Side-chain edits in a minibinder against RimP

The target is RimP from Oenococcus oeni, a maturation factor that helps bacteria assemble the small ribosomal subunit.

Target sequence: MNLKQIDTIKEKIQPILSEKHLLLWDLSFFGGSPAVLTILIDGQDHQAIRMNQISEVTSLISDALDKVEPDPFPDRYNLDISSPGIDRSIKTDEHLDWALGQPIKLNLFEKIDGSKSAEGILKSFSDLEISLEVSPAEVKNFPREKISKISLNQEA

The site takes in a strand running from R76 to S82, a neighbouring helical surface that includes M51, I54, S55 and T58, and a patch around H46, R88 and W98. The binder is a miniprotein of 90 residues.

Starting binder sequence: QSLRDAPPEQLRHFLVRGRIYIRAPDGTDFRLPPGAEDEFPPEVAAALRNGLSPEIFERHRDEIAERFANAPDPLLPPYEPFRARLWRRR

In silico complex, binder last:
Amino acid sequence: MNLKQIDTIKEKIQPILSEKHLLLWDLSFFGGSPAVLTILIDGQDHQAIRMNQISEVTSLISDALDKVEPDPFPDRYNLDISSPGIDRSIKTDEHLDWALGQPIKLNLFEKIDGSKSAEGILKSFSDLEISLEVSPAEVKNFPREKISKISLNQEA
Amino acid sequence: QSLRDAPPEQLRHFLVRGRIYIRAPDGTDFRLPPGAEDEFPPEVAAALRNGLSPEIFERHRDEIAERFANAPDPLLPPYEPFRARLWRRR
Repeated sequence: MNLKQIDTIKEKIQPILSEKHLLLWDLSFFGGSPAVLTILIDGQDHQAIRMNQISEVTSLISDALDKVEPDPFPDRYNLDISSPGIDRSIKTDEHLDWALGQPIKLNLFEKIDGSKSAEGILKSFSDLEISLEVSPAEVKNFPREKISKISLNQEA
Repeated sequence: QSLRDAPPEQLRHFLVRGRIYIRAPDGTDFRLPPGAEDEFPPEVAAALRNGLSPEIFERHRDEIAERFANAPDPLLPPYEPFRARLWRRR
């Protein structure tokens, strides 16, 4: 399955997720045996999710996938709707936008101010920098090129 | 019970940090009591932990339906790991 096919699928399912107050975190297809379409979702407002909500959106997505043309799927595959809980890495600007105002952690390629990590509230970001409120009224800017990983920090 | 008679391809298999659920097509949720998966044959136990297939469900339908009990719809805490799987047949 190529990137154009993946983008077509994302366009079909994004409205379904948004109407149910869910964020599309990532989408990937593994063409093995069994084949698996994995859709990672989270709550738009960091709210807890119910199993009924997941089941409902799964049914709606299943119906929408039947309407994708040309049909990109094999005869049989698994549809997985999962949390990004084991991989809560913030990778895209959409993830960063979702994380505005949230506690995050940066891992750095080299020490800045004596540490290879930084924690704080995400205040803003650009193509070049990420700004954290590291303490009340203290904002530090971190160059994106020096950041090896960004993750949600729920211990804050 | 609605799980025993369910078409296997219409079941939803949920895994939530060691908790194993199956949702029947009529919307009824069933939960396996903690540790009960170890009382099944190894093939079934592995499927219950990793992803139940229609074939395994068919072969063990009565045993699975007997061990799963009706469960209320649980609230997943924020950021709780979960996976819901549906087998799709085109």

All structures and outcomes here are computed, and none is a laboratory measurement. Each candidate is made from the best design so far, the incumbent, and compared with it.

What does L76P do? The binder's L76 lies in a loop, where it rests against the target's I49 and shares a backbone hydrogen bond with it.

Prediction: affinity is lower than for the starting design. The candidate has no reliable modelled pose, so its contacts cannot be read. Proline lacks an amide hydrogen and restricts the backbone, which may disturb the pairing with I49.

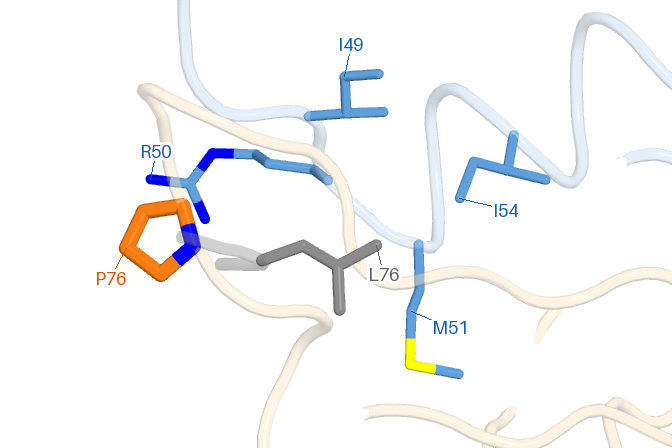
L76P is overlaid on the earlier pose near target I49 and M51, with the old side chain gray, the new one orange and target residues blue. Dashes in these pictures mark polar contacts in a single prediction; the discussion ignores those that don't recur across predictions.

How does L86W fare? In the binder's fourth strand, L86 touches the target's T58 and pairs through its backbone with target L79.

Prediction: the modelled interaction gets weaker, and the binder cannot be placed with confidence. The likely difficulty is size, since an indole ring may not fit where the target's helix runs beside its strand.

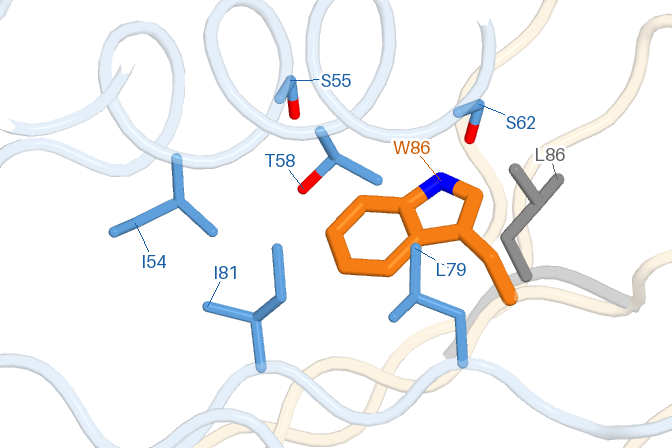
L86W is shown with target T58, S62, L79 and I81.

What follows from F82I? The binder's loop residue F82 sits among target I41, I54, S82 and S83, and its backbone hydrogen bonds to S83.

Prediction: this is a poorer predicted binder, with no dependable pose. Isoleucine is also hydrophobic, so the result suggests that the reach and flat shape of the ring matter here.

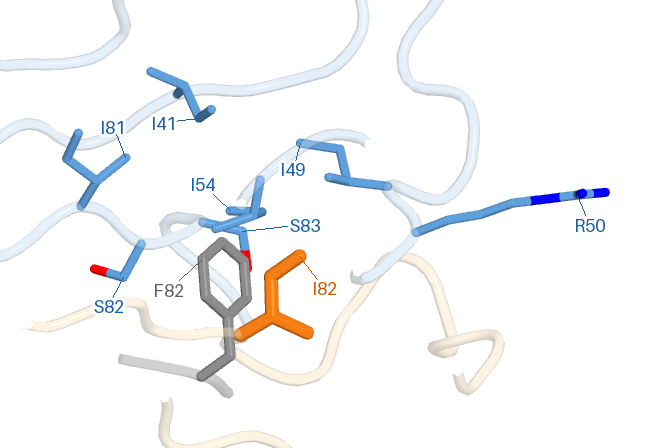
F82I is shown among target I41, I54, S82 and S83.

What about Y79G, in the same loop? The binder's Y79 hydrogen bonds to target H46 and lies against H46, R88, W98, L152 and Q154.

Prediction: affinity is lower, and the starting design remains the incumbent. The binding geometry is uncertain. Glycine removes the whole side chain and makes the loop more flexible, and either change could be costly.

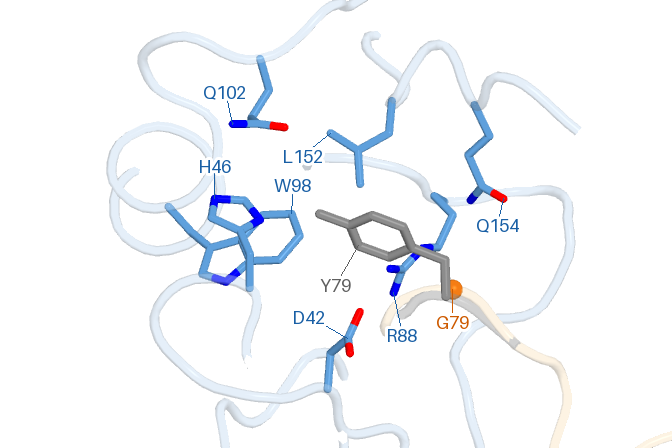
Y79G is shown with target H46, R88, W98 and L152.

How does F14W compare? In the binder's first strand, F14 meets M51, I54 and S55 on the target's helical surface.

Prediction: affinity is higher, and F14W is carried forward. W14 touches M51 and I54 but not S55. Elsewhere, binder D73 loses its hydrogen bond to the backbone of target N52, and binder W87 leaves target N78. The larger ring may cover the two hydrophobic residues more fully, though the contacts alone do not explain the gain.

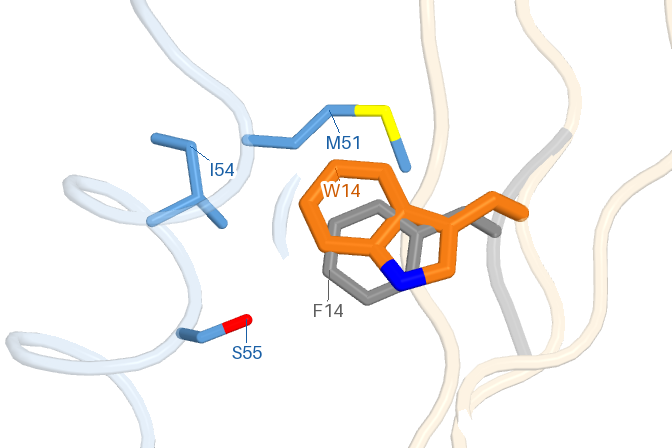
F14W is shown against target M51, I54 and S55.

What happens when R89D reverses a charge? The binder's R89, in the fourth strand, lies close to the target's R76, which is also positive.

Prediction: the modelled interaction is weaker than the incumbent's. An acid might be expected to relieve the repulsion, but no trustworthy pose emerges, and the reason for the loss stays open.

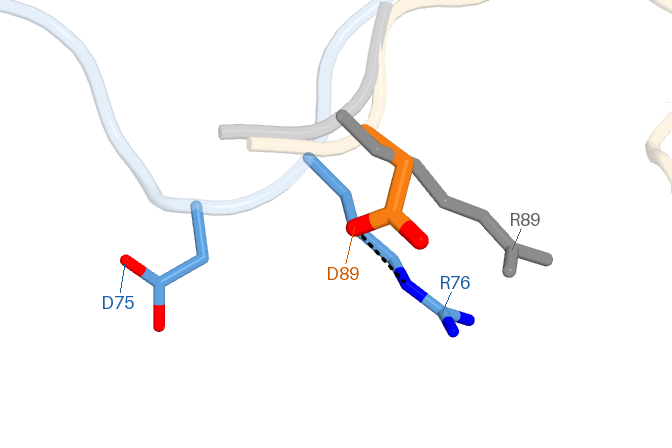
R89D is shown beside target D75 and R76.

What does Y79G do now that W14 is present? The edit again removes the binder's loop tyrosine from the target patch around H46 and W98.

Prediction: the candidate is once more a poorer predicted binder whose placement is unclear. The same result in two backgrounds supports the idea that this tyrosine anchors the loop.

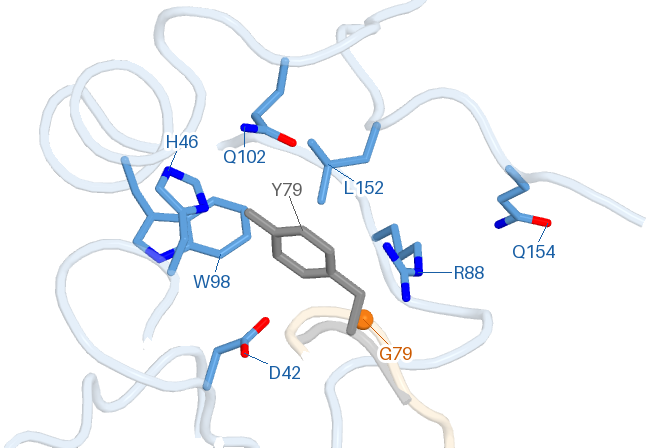
Y79G is shown facing target H46, W98, L152 and Q154.

Where does D29T leave the design? D29, in the binder's third strand, only grazes the target's M51.

Prediction: the modelled interaction gets stronger, so D29T joins F14W in the incumbent. T29 makes just as little contact with M51, but other binder residues shift. D73 now touches target M51, the backbone of E80 hydrogen bonds to target S83, and W87 reaches target P34. Meanwhile D73 loses a hydrogen bond to target N52, and L75 parts from target R50. The benefit is probably indirect: threonine suits strands, and it removes a charge near a hydrophobic residue.

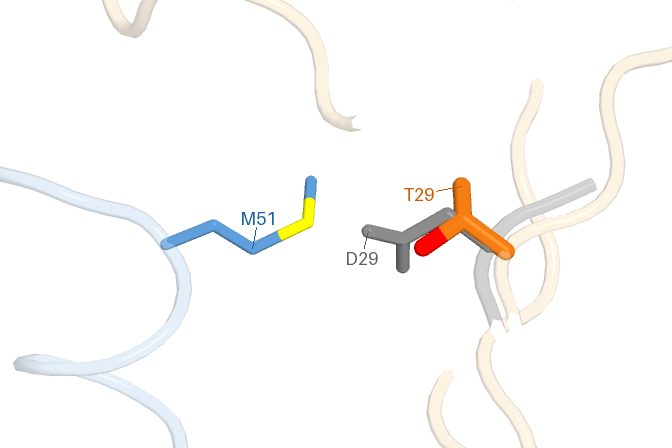
D29T is shown near target M51.

How does R89D behave in this new background? The binder's R89 now rests directly against the like-charged R76 of the target.

Prediction: affinity is lower. This time there is a pose to inspect, and D89 both touches R76 and forms a salt bridge with it. Binder R90 gains hydrogen bonds to the backbones of target F73 and P74 but loses a salt bridge to target D66. That rearrangement may offset the new pair, although the contacts do not settle the cause. An attractive charge pair need not improve the interface as a whole.

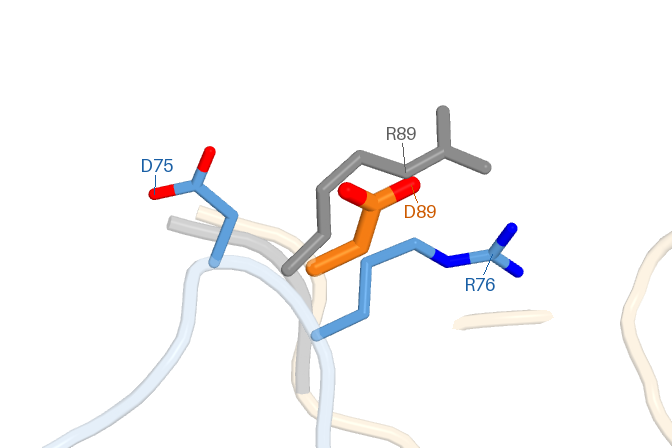
R89D is drawn with target R76 and D75.

What is the effect of R12I? In the binder's first strand, R12 lies against target S55 and hydrogen bonds to target S59.

Prediction: this is a far better predicted binder, and it becomes the incumbent. I12 contacts S55 and T58. The backbone of binder Y79 gains a hydrogen bond to target R88, while binder R90 loses its salt bridge to target D66. A compact, strand-favoring side chain probably fits against the helix better than a long, flexible, charged one. Losing the D66 bridge is evidently compatible with a large gain, so it is a doubtful explanation for R89D.

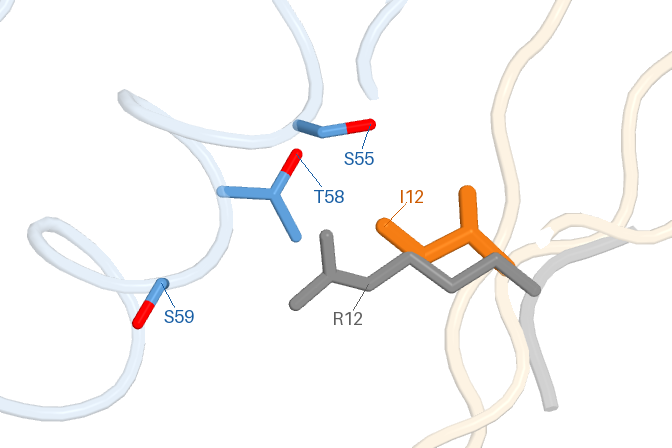
R12I is shown with target S55, T58 and S59.

What if I12V shortens that side chain by one carbon? The binder's I12 currently touches target S55 and T58.

Prediction: affinity is about the same, and the incumbent keeps I12. V12 has no persistent target contact, binder L86 no longer touches T58, and the backbone bond from binder Y79 to target R88 disappears. Since valine does as well without these, the advantage over arginine may lie more in strand preference or removal of the charge than in any particular contact.

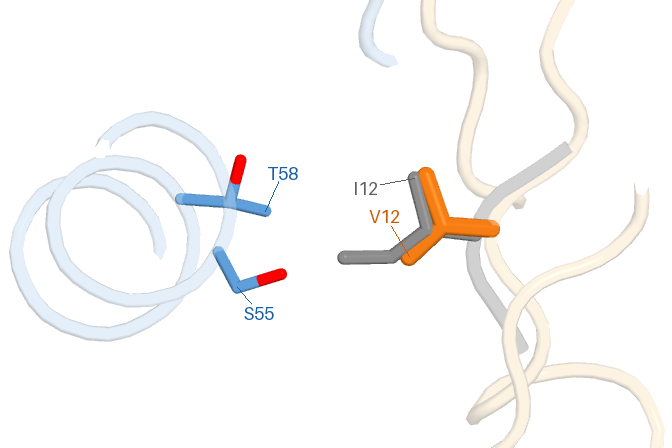
I12V is shown beside target S55 and T58.

What comes of restoring phenylalanine with W14F? The binder's W14 lies over target M51 and I54.

Prediction: the modelled interaction is essentially unchanged, and W14 stays. F14 touches M51, I54 and S55, and binder D73 gains contacts with target R50 and N52. In exchange, binder R23 leaves M51, and binder L76 and F82 stop packing against target I49. Either ring seems to serve here, so tryptophan's earlier advantage may depend on the surrounding sequence.

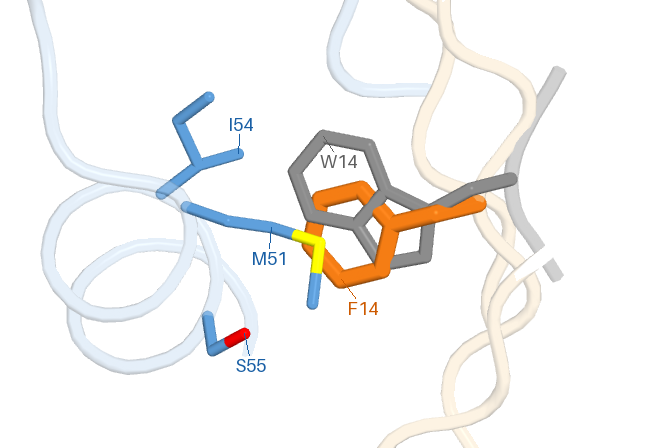
W14F is shown against target M51, I54 and S55.

How does E55F turn out? E55, in the binder's second helix, forms a salt bridge with the target's R76.

Prediction: affinity is lower. F55 finds no lasting partner on the target, and binder Y79 loses its backbone bond to target R88. The edit probably gives up a useful charge pair and leaves a hydrophobic ring with little to cover.

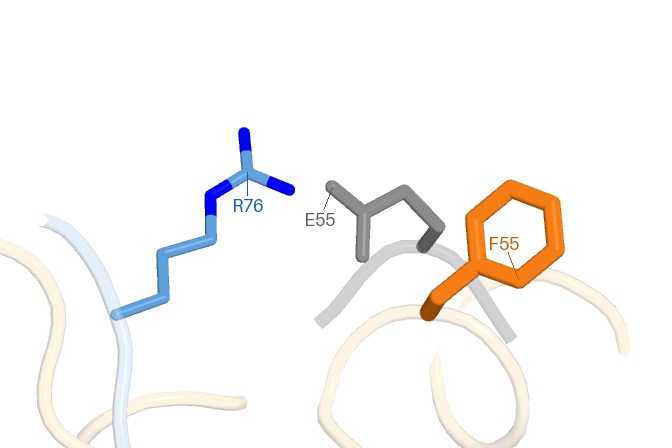
E55F is shown near target R76.

What does D73I change? In the incumbent, the binder's loop residue D73 touches the target's M51.

Prediction: the modelled interaction gets much weaker. I73 contacts both M51 and N52, binder L76 reaches M51, and binder F82 reaches target I81. Binder R23 loses its contact with M51, and binder Y79 its backbone bond to target R88. These exchanges hardly account for so large a drop. Aspartate may support the shape or solvation of the loop in a way that isoleucine cannot.

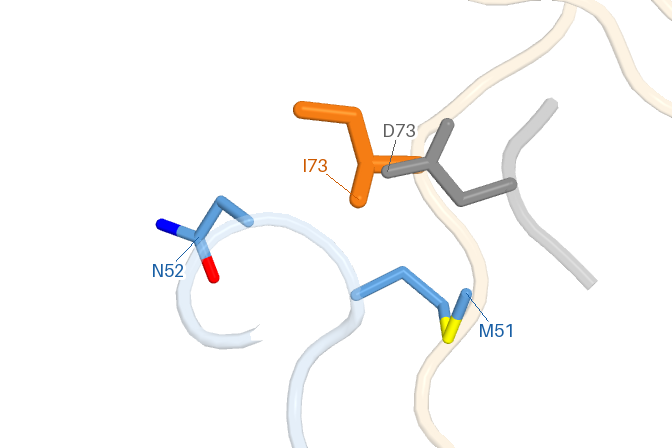
D73I is shown with target M51 and N52.

And R85S? In the binder's fourth strand, R85 lies across target N78 and D80 and forms a salt bridge with D80.

Prediction: this is a comparable predicted binder, so the incumbent stands. S85 only brushes target N78, L79 and D80, but binder R83 now bridges to D80. Binder I12 and R23 lose their contacts with target T58 and M51, respectively. The nearby arginine plausibly compensates for the missing one.

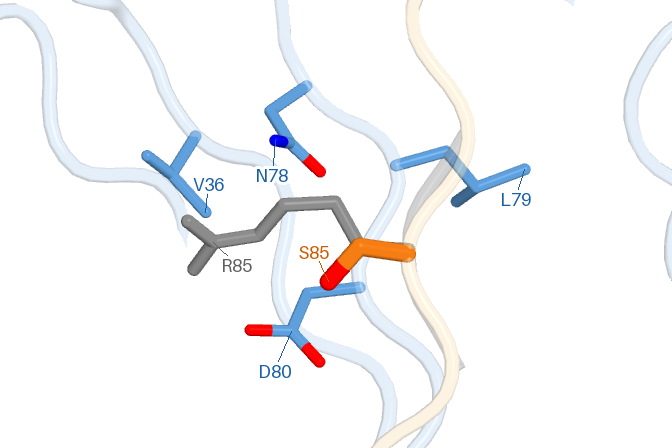
R85S is shown with target V36, N78, L79 and D80.

What does W14K bring? It puts lysine in the binder's first strand, where the ring of W14 meets target M51 and I54.

Prediction: affinity is far lower, and no convincing pose is found. Both aromatic residues are accommodated at this position, so the likely problem is replacing a broad nonpolar surface with a charged chain next to hydrophobic partners.

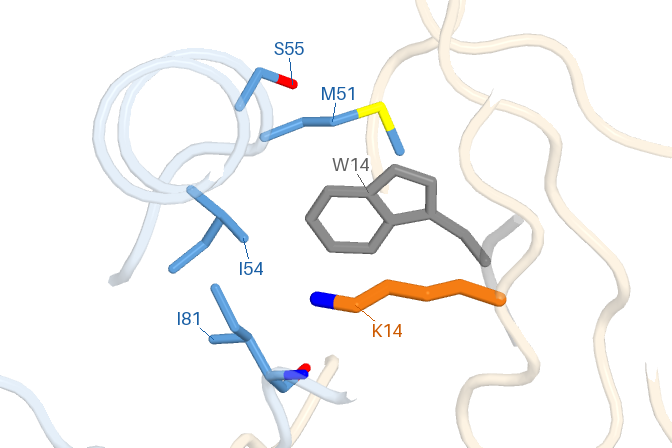
W14K is overlaid on the earlier pose beside target M51, I54, S55 and I81.

The best design of the series carries R12I, F14W and D29T. It is a far better predicted binder than the start, and its interface is modelled with confidence.

Final binder sequence: QSLRDAPPEQLIHWLVRGRIYIRAPDGTTFRLPPGAEDEFPPEVAAALRNGLSPEIFERHRDEIAERFANAPDPLLPPYEPFRARLWRRR

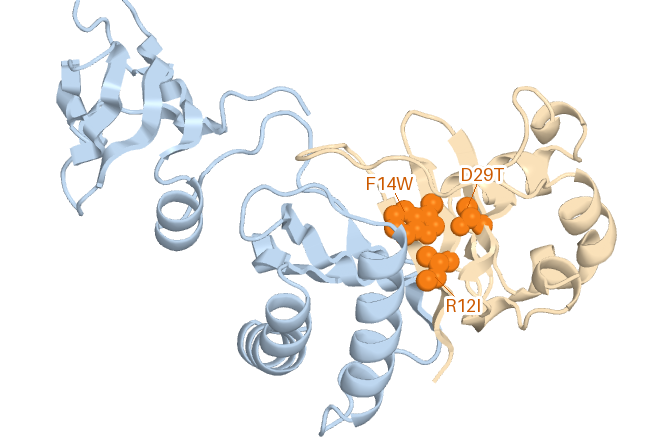
The whole final complex shows the target in pale blue and the binder in pale orange, with side chains that differ from the start as orange spheres.

What, then, does RimP want from a binder? The predictions favor a strand whose backbone pairs with the target's: binder A84, L86 and R88 with target I81, L79 and Y77. In the preceding loop, they favor L76 against target I49, tyrosine at 79 in the patch around target H46 and W98, and phenylalanine at 82 against target I41 and I54. Facing the target's helical surface, they favor isoleucine or valine at binder position 12, tryptophan or phenylalanine at 14, and threonine over aspartate at 29.

Among the binder's charged residues, the predictions favor keeping D73 in its loop and E55 opposite target R76, while position 85 tolerates serine with R83 nearby. They disfavor lysine at 14, phenylalanine at 55, isoleucine at 73 or 82, proline at 76, glycine at 79 and tryptophan at 86. They also disfavor aspartate at 89, even when it forms a salt bridge with the target.